The target was a NUDIX domain-containing protein from a Chloroflexota bacterium, and the sequence used may represent just one domain of it. The site spanned strands, helices and the loops around them, with a mixture of aromatic, aliphatic and acidic side chains.

Target sequence: MWVQVAANVAVERDDGLLLVKLNYGPRSGRWALPGGLVEDDETTEAAARRETEEETGLRVELDGLLTTWMRPGFPVLVVIYRGRIVGGDLKPAPEEASDVAFFPRAELPPLAELAWPSTAHGVDTWRAFETPRP

Starting binder, a nanobody (VHH): QVQLVESGGGLVQAGGSLRLSCAASGITFALNFMGWYRQAPGKERELVAGIRLDDGSTYYADSVKGRFTISRDNAKNTVYLQMNSLKPEDTAVYYCAASDNKSGLNRYWGQGTQVTVSS

The two are predicted to dock like this:
Amino acid sequence: MWVQVAANVAVERDDGLLLVKLNYGPRSGRWALPGGLVEDDETTEAAARRETEEETGLRVELDGLLTTWMRPGFPVLVVIYRGRIVGGDLKPAPEEASDVAFFPRAELPPLAELAWPSTAHGVDTWRAFETPRP
Amino acid sequence: QVQLVESGGGLVQAGGSLRLSCAASGITFALNFMGWYRQAPGKERELVAGIRLDDGSTYYADSVKGRFTISRDNAKNTVYLQMNSLKPEDTAVYYCAASDNKSGLNRYWGQGTQVTVSS
């Protein structure tokens, strides 16, 4: 099997989720989780932190694996982490994103405004972790 | 804005050869992958051959190994599929596909080119 790896982060602040609005590709104008392809000699965790900072200006620490996404016939494994902000200033990278924003859990974009099935899966999974059990 | 343009399809007798070309345009950043998928009537689209554009590594489906060769023009976003020893079961619409080097999740498709192999 020939598979590439992408690493994305569900960055949370208060009860909100960070999304980036793409300004490239056929899904331009739609929202995605920050992240990107894992480079040679790089861990998935390092790629997740690096891509998040590059795209959003935020330095993050990872709080564990949220989920993964993969589809037969699509040669990318997406690894999605949970993360929290430890520094930086929120600012979209102009080459990749037209906007960055935190969405309150109740106001997450609808499916039609999300970039990829992996984004939808990550957002839905993150939403499901929202409520601690009594 | 990204366009993939295929050429080189057609009708050929079994045992014959064809060379497909795919040129990408409208791209201002590097592509990560280019490759060829095919779809026969009533079947799902399958990856036939691919090339990773950063290191030149290649993939072939088992059904085409030893008969098909993917290659690229190092100076351009163009790939070729040399198809030798063609069989009737290779009959399909062949689609060029590409992905970006940022997310890896965008998939760009060409319009498809028909390859028909007569017995």

Residues are numbered sequentially along each chain, not by an antibody scheme. Every structure and binding outcome described here came from prediction, and none was measured.

In the starting model, the binder's CDR1 and CDR2 met target Trp2, Gln4, Leu37 and Asp40, while CDR3 reached target residues including Tyr24, Pro26, Phe74, Glu96 and Trp116. Each candidate was made from the best design so far, called the baseline, and compared with it.

K102R ranked worse than the starting design. In CDR3, Lys102 had lain against target Tyr24, formed a salt bridge with target Glu96 and shared a backbone hydrogen bond with target Leu37. The arginine candidate could not be placed reliably. Since the charge was conserved, the broader guanidinium group may have fitted this spot less well than lysine's compact amine.

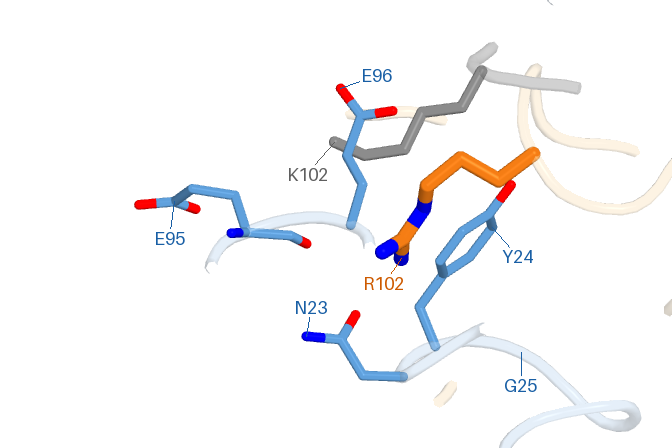
K102R laid onto the baseline pose, with the old side chain in gray, the new one in orange and target residues, including Tyr24, Glu95 and Glu96, in blue. Dashes in these pictures mark polar contacts in a single prediction; some don't hold up in repeat predictions, and the text doesn't count them.

F29N gave a predicted loss. Phe29 in CDR1 had only grazed target Tyr24, yet with asparagine there the model settled on no dependable arrangement. So light a contact explained little, although a hydrophobic side chain here may have helped to shape the loop.

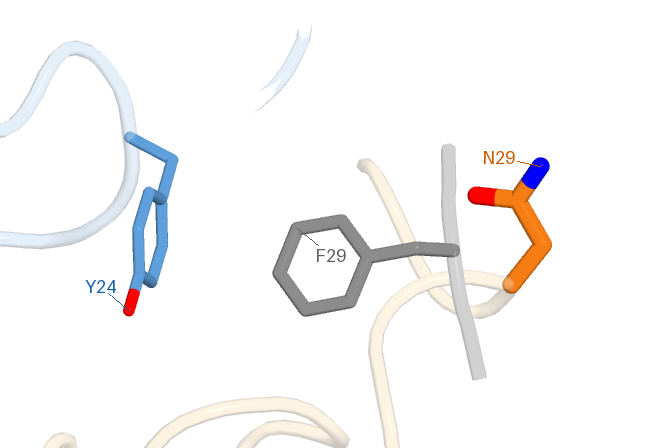
F29N beside target Tyr24.

S99L+N101S produced a large predicted gain and became the baseline. In CDR3, Ser99 had lacked a consistent partner, whereas Leu99 packed against target Phe74 and Pro75. Binder residue 101 only brushed target Leu37, both before and after. Elsewhere, binder Phe33 gained contact with target Pro75, and binder Arg52 with target Gln4. Covering a hydrophobic patch with leucine was the likeliest explanation, but neither change was tried alone.

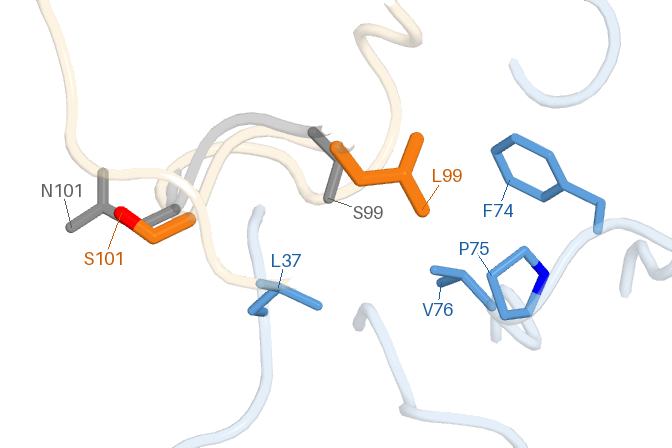
S99L+N101S with target Leu37, Phe74, Pro75 and Val76.

N32S+S57N+R107V was predicted to be advantageous, and all three changes were carried forward. In CDR1, Ser32 kept the hydrogen bond to target Gln4 but gave up asparagine's packing against target Leu37. In CDR2, Asn57 rested on target Trp2, which serine had hardly reached. In CDR3, Val107 retained contact with target Phe74 and added target Arg71, so removing a positive charge near that arginine may have helped.

Binder Tyr37, Ala97 and Trp109 also closed around target Phe74, while binder Leu105 left that ring and binder Leu99 lost target Pro75. The gain could not be assigned to any single change.

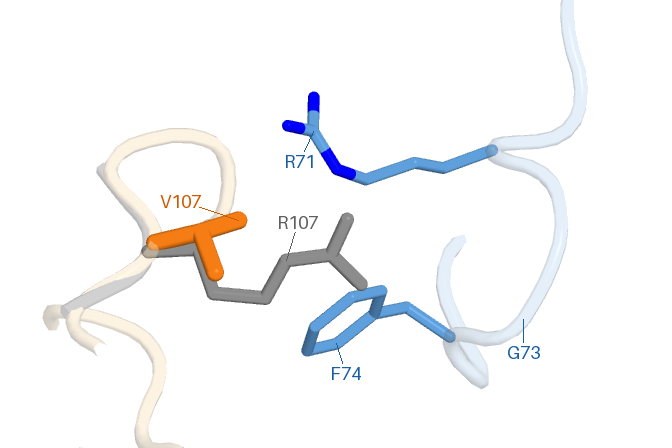
R107V near target Arg71, Gly73 and Phe74.

S32D+N106Y was predicted to be severely damaging. Binder Ser32 had hydrogen-bonded to target Gln4, and Asn106 in CDR3 had fitted against target Pro26 and Trp116, with a hydrogen bond to the latter. No trustworthy pose emerged for the candidate. A bulky ring replacing that small amide, a new charge at position 32, or both could have been responsible.

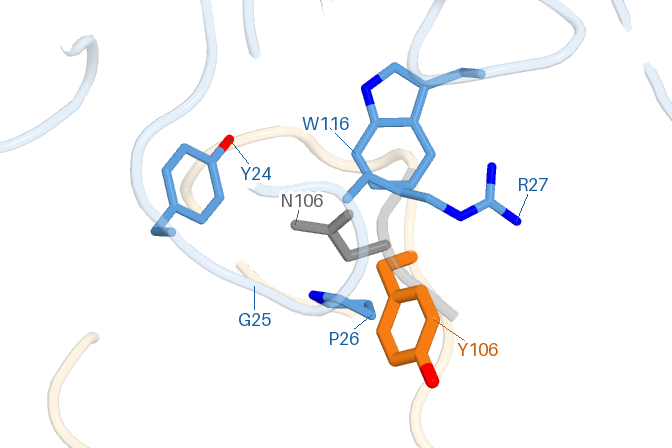
N106Y among target Tyr24, Pro26, Arg27 and Trp116.

With F29W+S103A, the design ranked worse. Tryptophan at binder position 29 lay against target Tyr24, as phenylalanine did in this baseline, and alanine at CDR3 position 103 kept serine's contact with target Trp116. The pair enlarged one ring and removed a hydroxyl, but the unchanged partners left the loss unexplained.

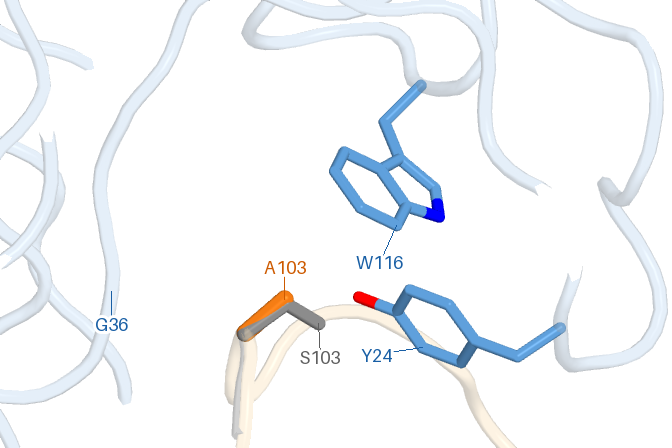
S103A with target Tyr24, Gly36 and Trp116.

N57T+N106D was predicted to destabilize the complex. Binder Thr57 still met target Trp2, and binder Asp106 preserved both the packing against target Pro26 and Trp116 and the hydrogen bond to Trp116. The contacts thus offered no clear cause. Aspartate resembles asparagine in shape but costs more to withdraw from water, which may have mattered, as may the branching of threonine.

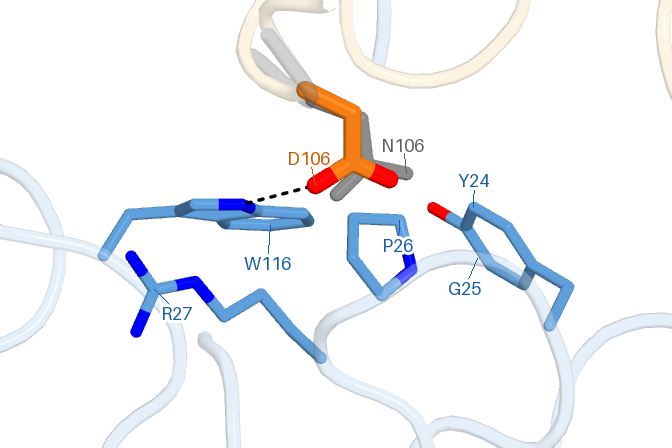
N106D beside target Pro26, Arg27 and Trp116.

F29L+F33L+Y59F was predicted to be tolerated, ranking about level with the baseline, which was kept. Binder Leu29 maintained contact with target Tyr24. In CDR1, Phe33 had touched target Trp2, Phe74 and Pro75, whereas Leu33 touched Gln4 and Pro75. In CDR2, Phe59 packed against target Trp2, where tyrosine had only skimmed target Met1.

Target Phe74 lost binder Tyr37, Ala97 and Trp109, but binder Leu105 picked up both that ring and target Val76. The new hydrophobic contacts may have roughly offset those lost.

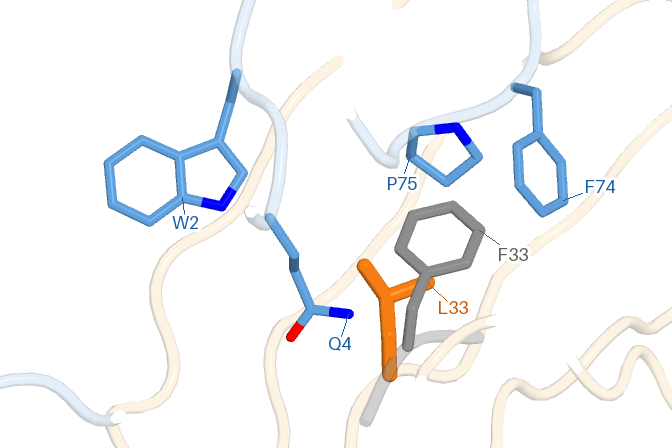
F33L with target Trp2, Gln4, Phe74 and Pro75.

A large predicted loss followed L99Y+S103L+N106M. In the baseline, binder Leu99 had rested on target Phe74, while binder Ser103 and Asn106 both met target Trp116. The candidate had no reliable placement. All three changes added bulk to CDR3, and methionine lacked the amide of Asn106, so crowding and a lost hydrogen bond were both plausible causes.

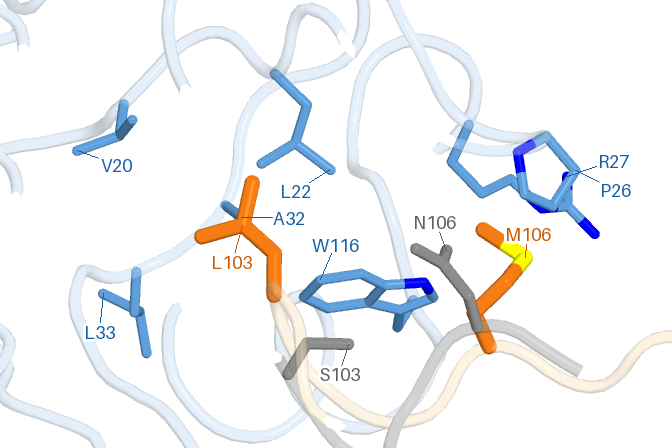
S103L+N106M laid onto the baseline pose, with target residues including Leu22, Pro26, Leu33 and Trp116.

L105M ranked worse. Leu105 in CDR3 had packed against target Trp116. Methionine kept that contact, extended to target Trp69, Val76 and Val78, and made a backbone hydrogen bond to target Arg71. The wider reach did not account for the result, though fixing a more flexible side chain in place may have cost more than the extra contacts returned.

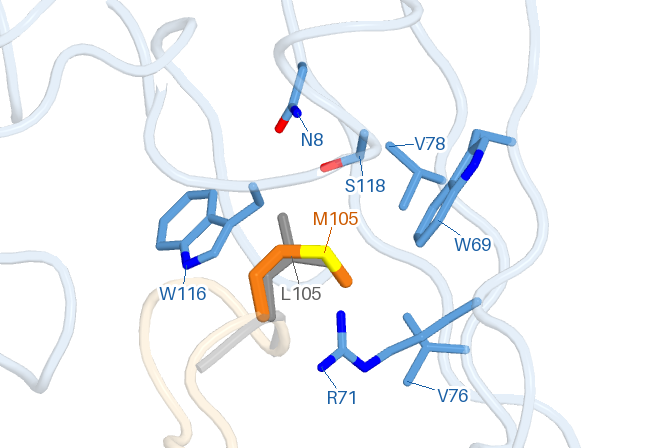
L105M among target Trp69, Arg71, Val76, Val78 and Trp116.

L105Y+Y108F was predicted to destabilize the complex greatly. Binder Leu105 and Tyr108 had lain against target Trp116 and Pro26, respectively, and the candidate's pose was too uncertain to read new contacts from. Tyrosine may have been too large or polar for position 105, although the hydroxyl removed from position 108 could also have mattered.

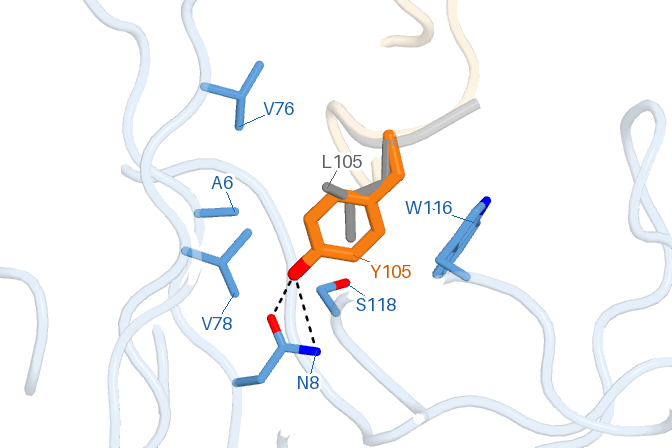
L105Y with target Val76, Val78, Trp116 and Ser118.

T28V+S32N+N57S ranked far worse. CDR1 residue 28 had no lasting target contact in either form. The other two changes restored starting residues: binder Asn32 only brushed target Gln4 and Leu37, without serine's hydrogen bond, and binder Ser57 lost the packing against target Trp2. Loosening these contacts probably contributed, though an effect of valine on the loop could not be excluded. Asn32 had made that hydrogen bond in the starting design, suggesting that its fit depended on the surrounding residues.

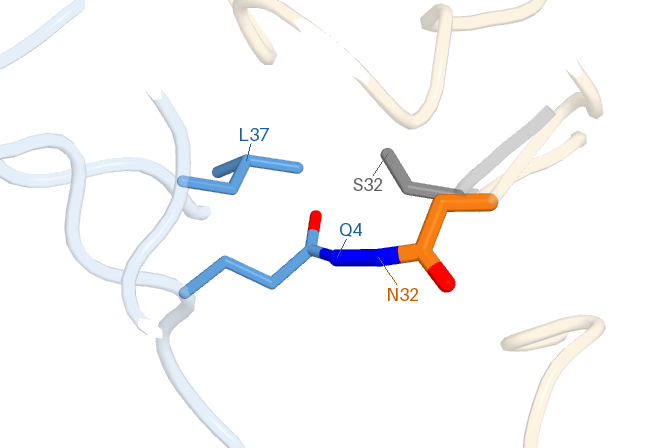
S32N beside target Gln4 and Leu37.

F29W alone was predicted to be neutral and was not adopted. Binder Trp29 kept phenylalanine's contact with target Tyr24 and added target Glu96, without evident benefit. Because F29W+S103A had ranked worse against the same baseline, this result pointed to S103A as the likely liability in that pair.

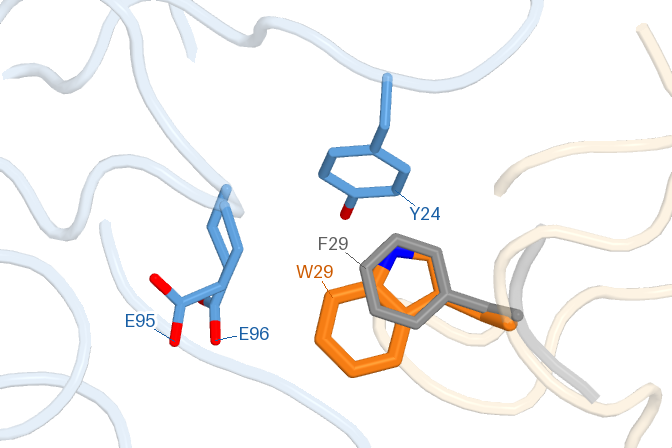
F29W with target Tyr24, Glu95 and Glu96.

A30R brought a predicted gain and entered the baseline. Neither alanine nor arginine at this CDR1 position touched the target consistently, so direct contacts did not explain the improvement. Longer-range attraction to the acidic target was one possibility, and an effect on loop conformation was another.

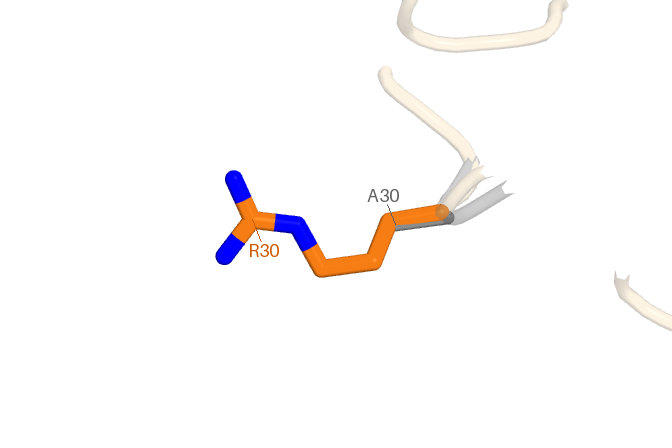
A30R, with no target residue near enough to be drawn.

S103N+L105F+V107P was predicted to be highly damaging. Binder Ser103 and Leu105 had packed against target Trp116, and binder Val107 against target Phe74. Afterward, the model found no convincing way to seat the binder. The larger side chains could have crowded the interface, while proline, which restricts the backbone and lacks an amide hydrogen, could have distorted CDR3.

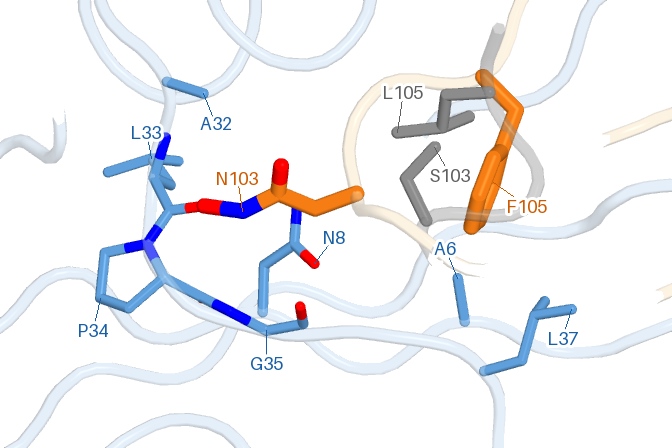
S103N+L105F near target Ala6, Asn8, Leu33, Pro34 and Leu37.

For F33N+S101F, the predicted loss was large. Binder Phe33 had spanned target Trp2, Phe74 and Pro75, whereas binder Ser101 had made only glancing contact with target Leu37. The candidate could not be positioned with confidence. Asparagine was probably a poor substitute among those hydrophobic rings, and phenylalanine may not have had room at position 101, but the effects were not separated.

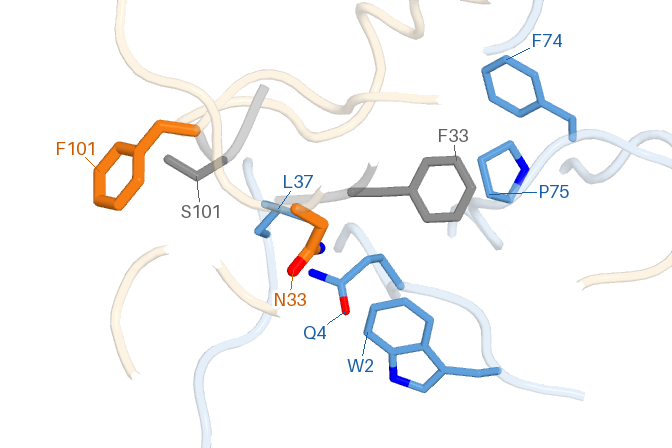
F33N+S101F with target Trp2, Gln4, Leu37, Phe74 and Pro75.

D55G ranked worse. This CDR2 position had no stable target partner before or after, and a new backbone hydrogen bond from binder Leu105 to target Arg71 did not explain a loss. Glycine may have made CDR2 more flexible and less well organized for binding.

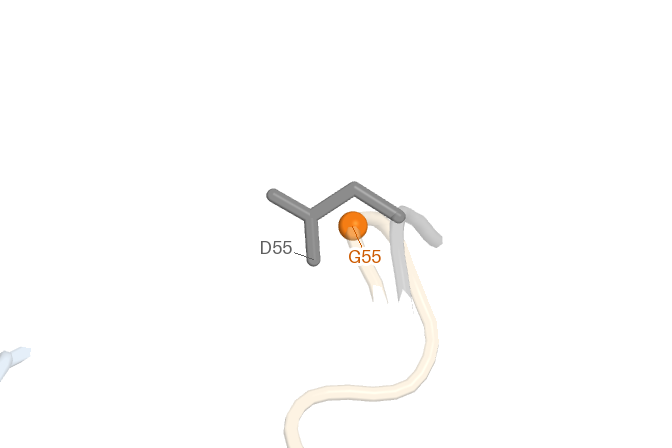
D55G, with no target residue within drawing distance.

A97L was predicted to be damaging. Ala97, at the base of CDR3, had touched target Phe74, but leucine made no persistent target contact. Binder Phe33, Tyr37 and Trp109 lost that ring too. Binder Tyr59 gained target Trp2, and binder Leu105 gained target Val76 and Val78, apparently without making up the difference. The larger side chain probably intruded on the space that had received Phe74.

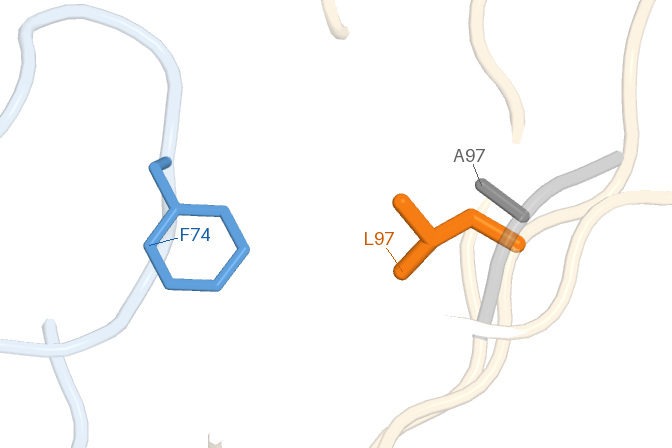
A97L beside target Phe74.

The best design overall was the baseline established by A30R. It carried A30R+N32S+S57N+S99L+N101S+R107V, ranked far better than the start and had a confidently predicted interface.

Final sequence: QVQLVESGGGLVQAGGSLRLSCAASGITFRLSFMGWYRQAPGKERELVAGIRLDDGNTYYADSVKGRFTISRDNAKNTVYLQMNSLKPEDTAVYYCAALDSKSGLNVYWGQGTQVTVSS

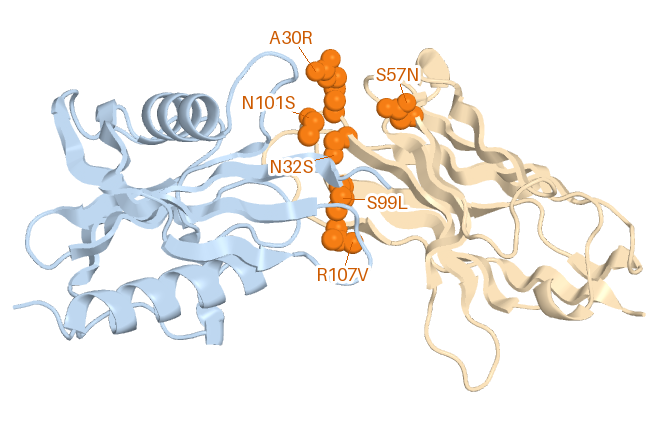
The whole final complex, with the target in pale blue, the binder in pale orange and side chains that differ from the start as orange spheres.

Taken together, the predictions favored a binder that enclosed target Phe74 in a hydrophobic pocket. Binder Phe33, Ala97, Leu99 and Val107 formed it along with framework Tyr37 and Trp109, and Tyr37 also hydrogen-bonded to the backbone of target Gly73. Position 97 did better small, while aliphatic residues at 99 and 107 arrived as parts of advantageous combinations.

Elsewhere in CDR3, the predictions favored lysine at 102, which in the final model formed salt bridges with target Glu51, Glu55 and Glu96. Around target Trp116, the preferred binder residues were a small, polar Ser103, an aliphatic Leu105 and a neutral, hydrogen-bonding Asn106, with binder Tyr108 resting on target Pro26. Near the target's N terminus, binder Ser32 supplied a hydrogen bond to Gln4, and binder Phe33, Arg52 and Asn57 packed against Trp2. Binder position 29 accepted several hydrophobic side chains beside target Tyr24, and binder Arg30 and Asp55 were favored despite lacking steady contacts.

The predictions argued against arginine at binder position 102, asparagine at 29, glycine at 55, leucine at 97, methionine at 105 and probably alanine at 103. Every combination that put a bulkier residue at 103 or 106, or an aromatic one at 105, ranked far worse, so the favored binder kept this stretch of CDR3 compact.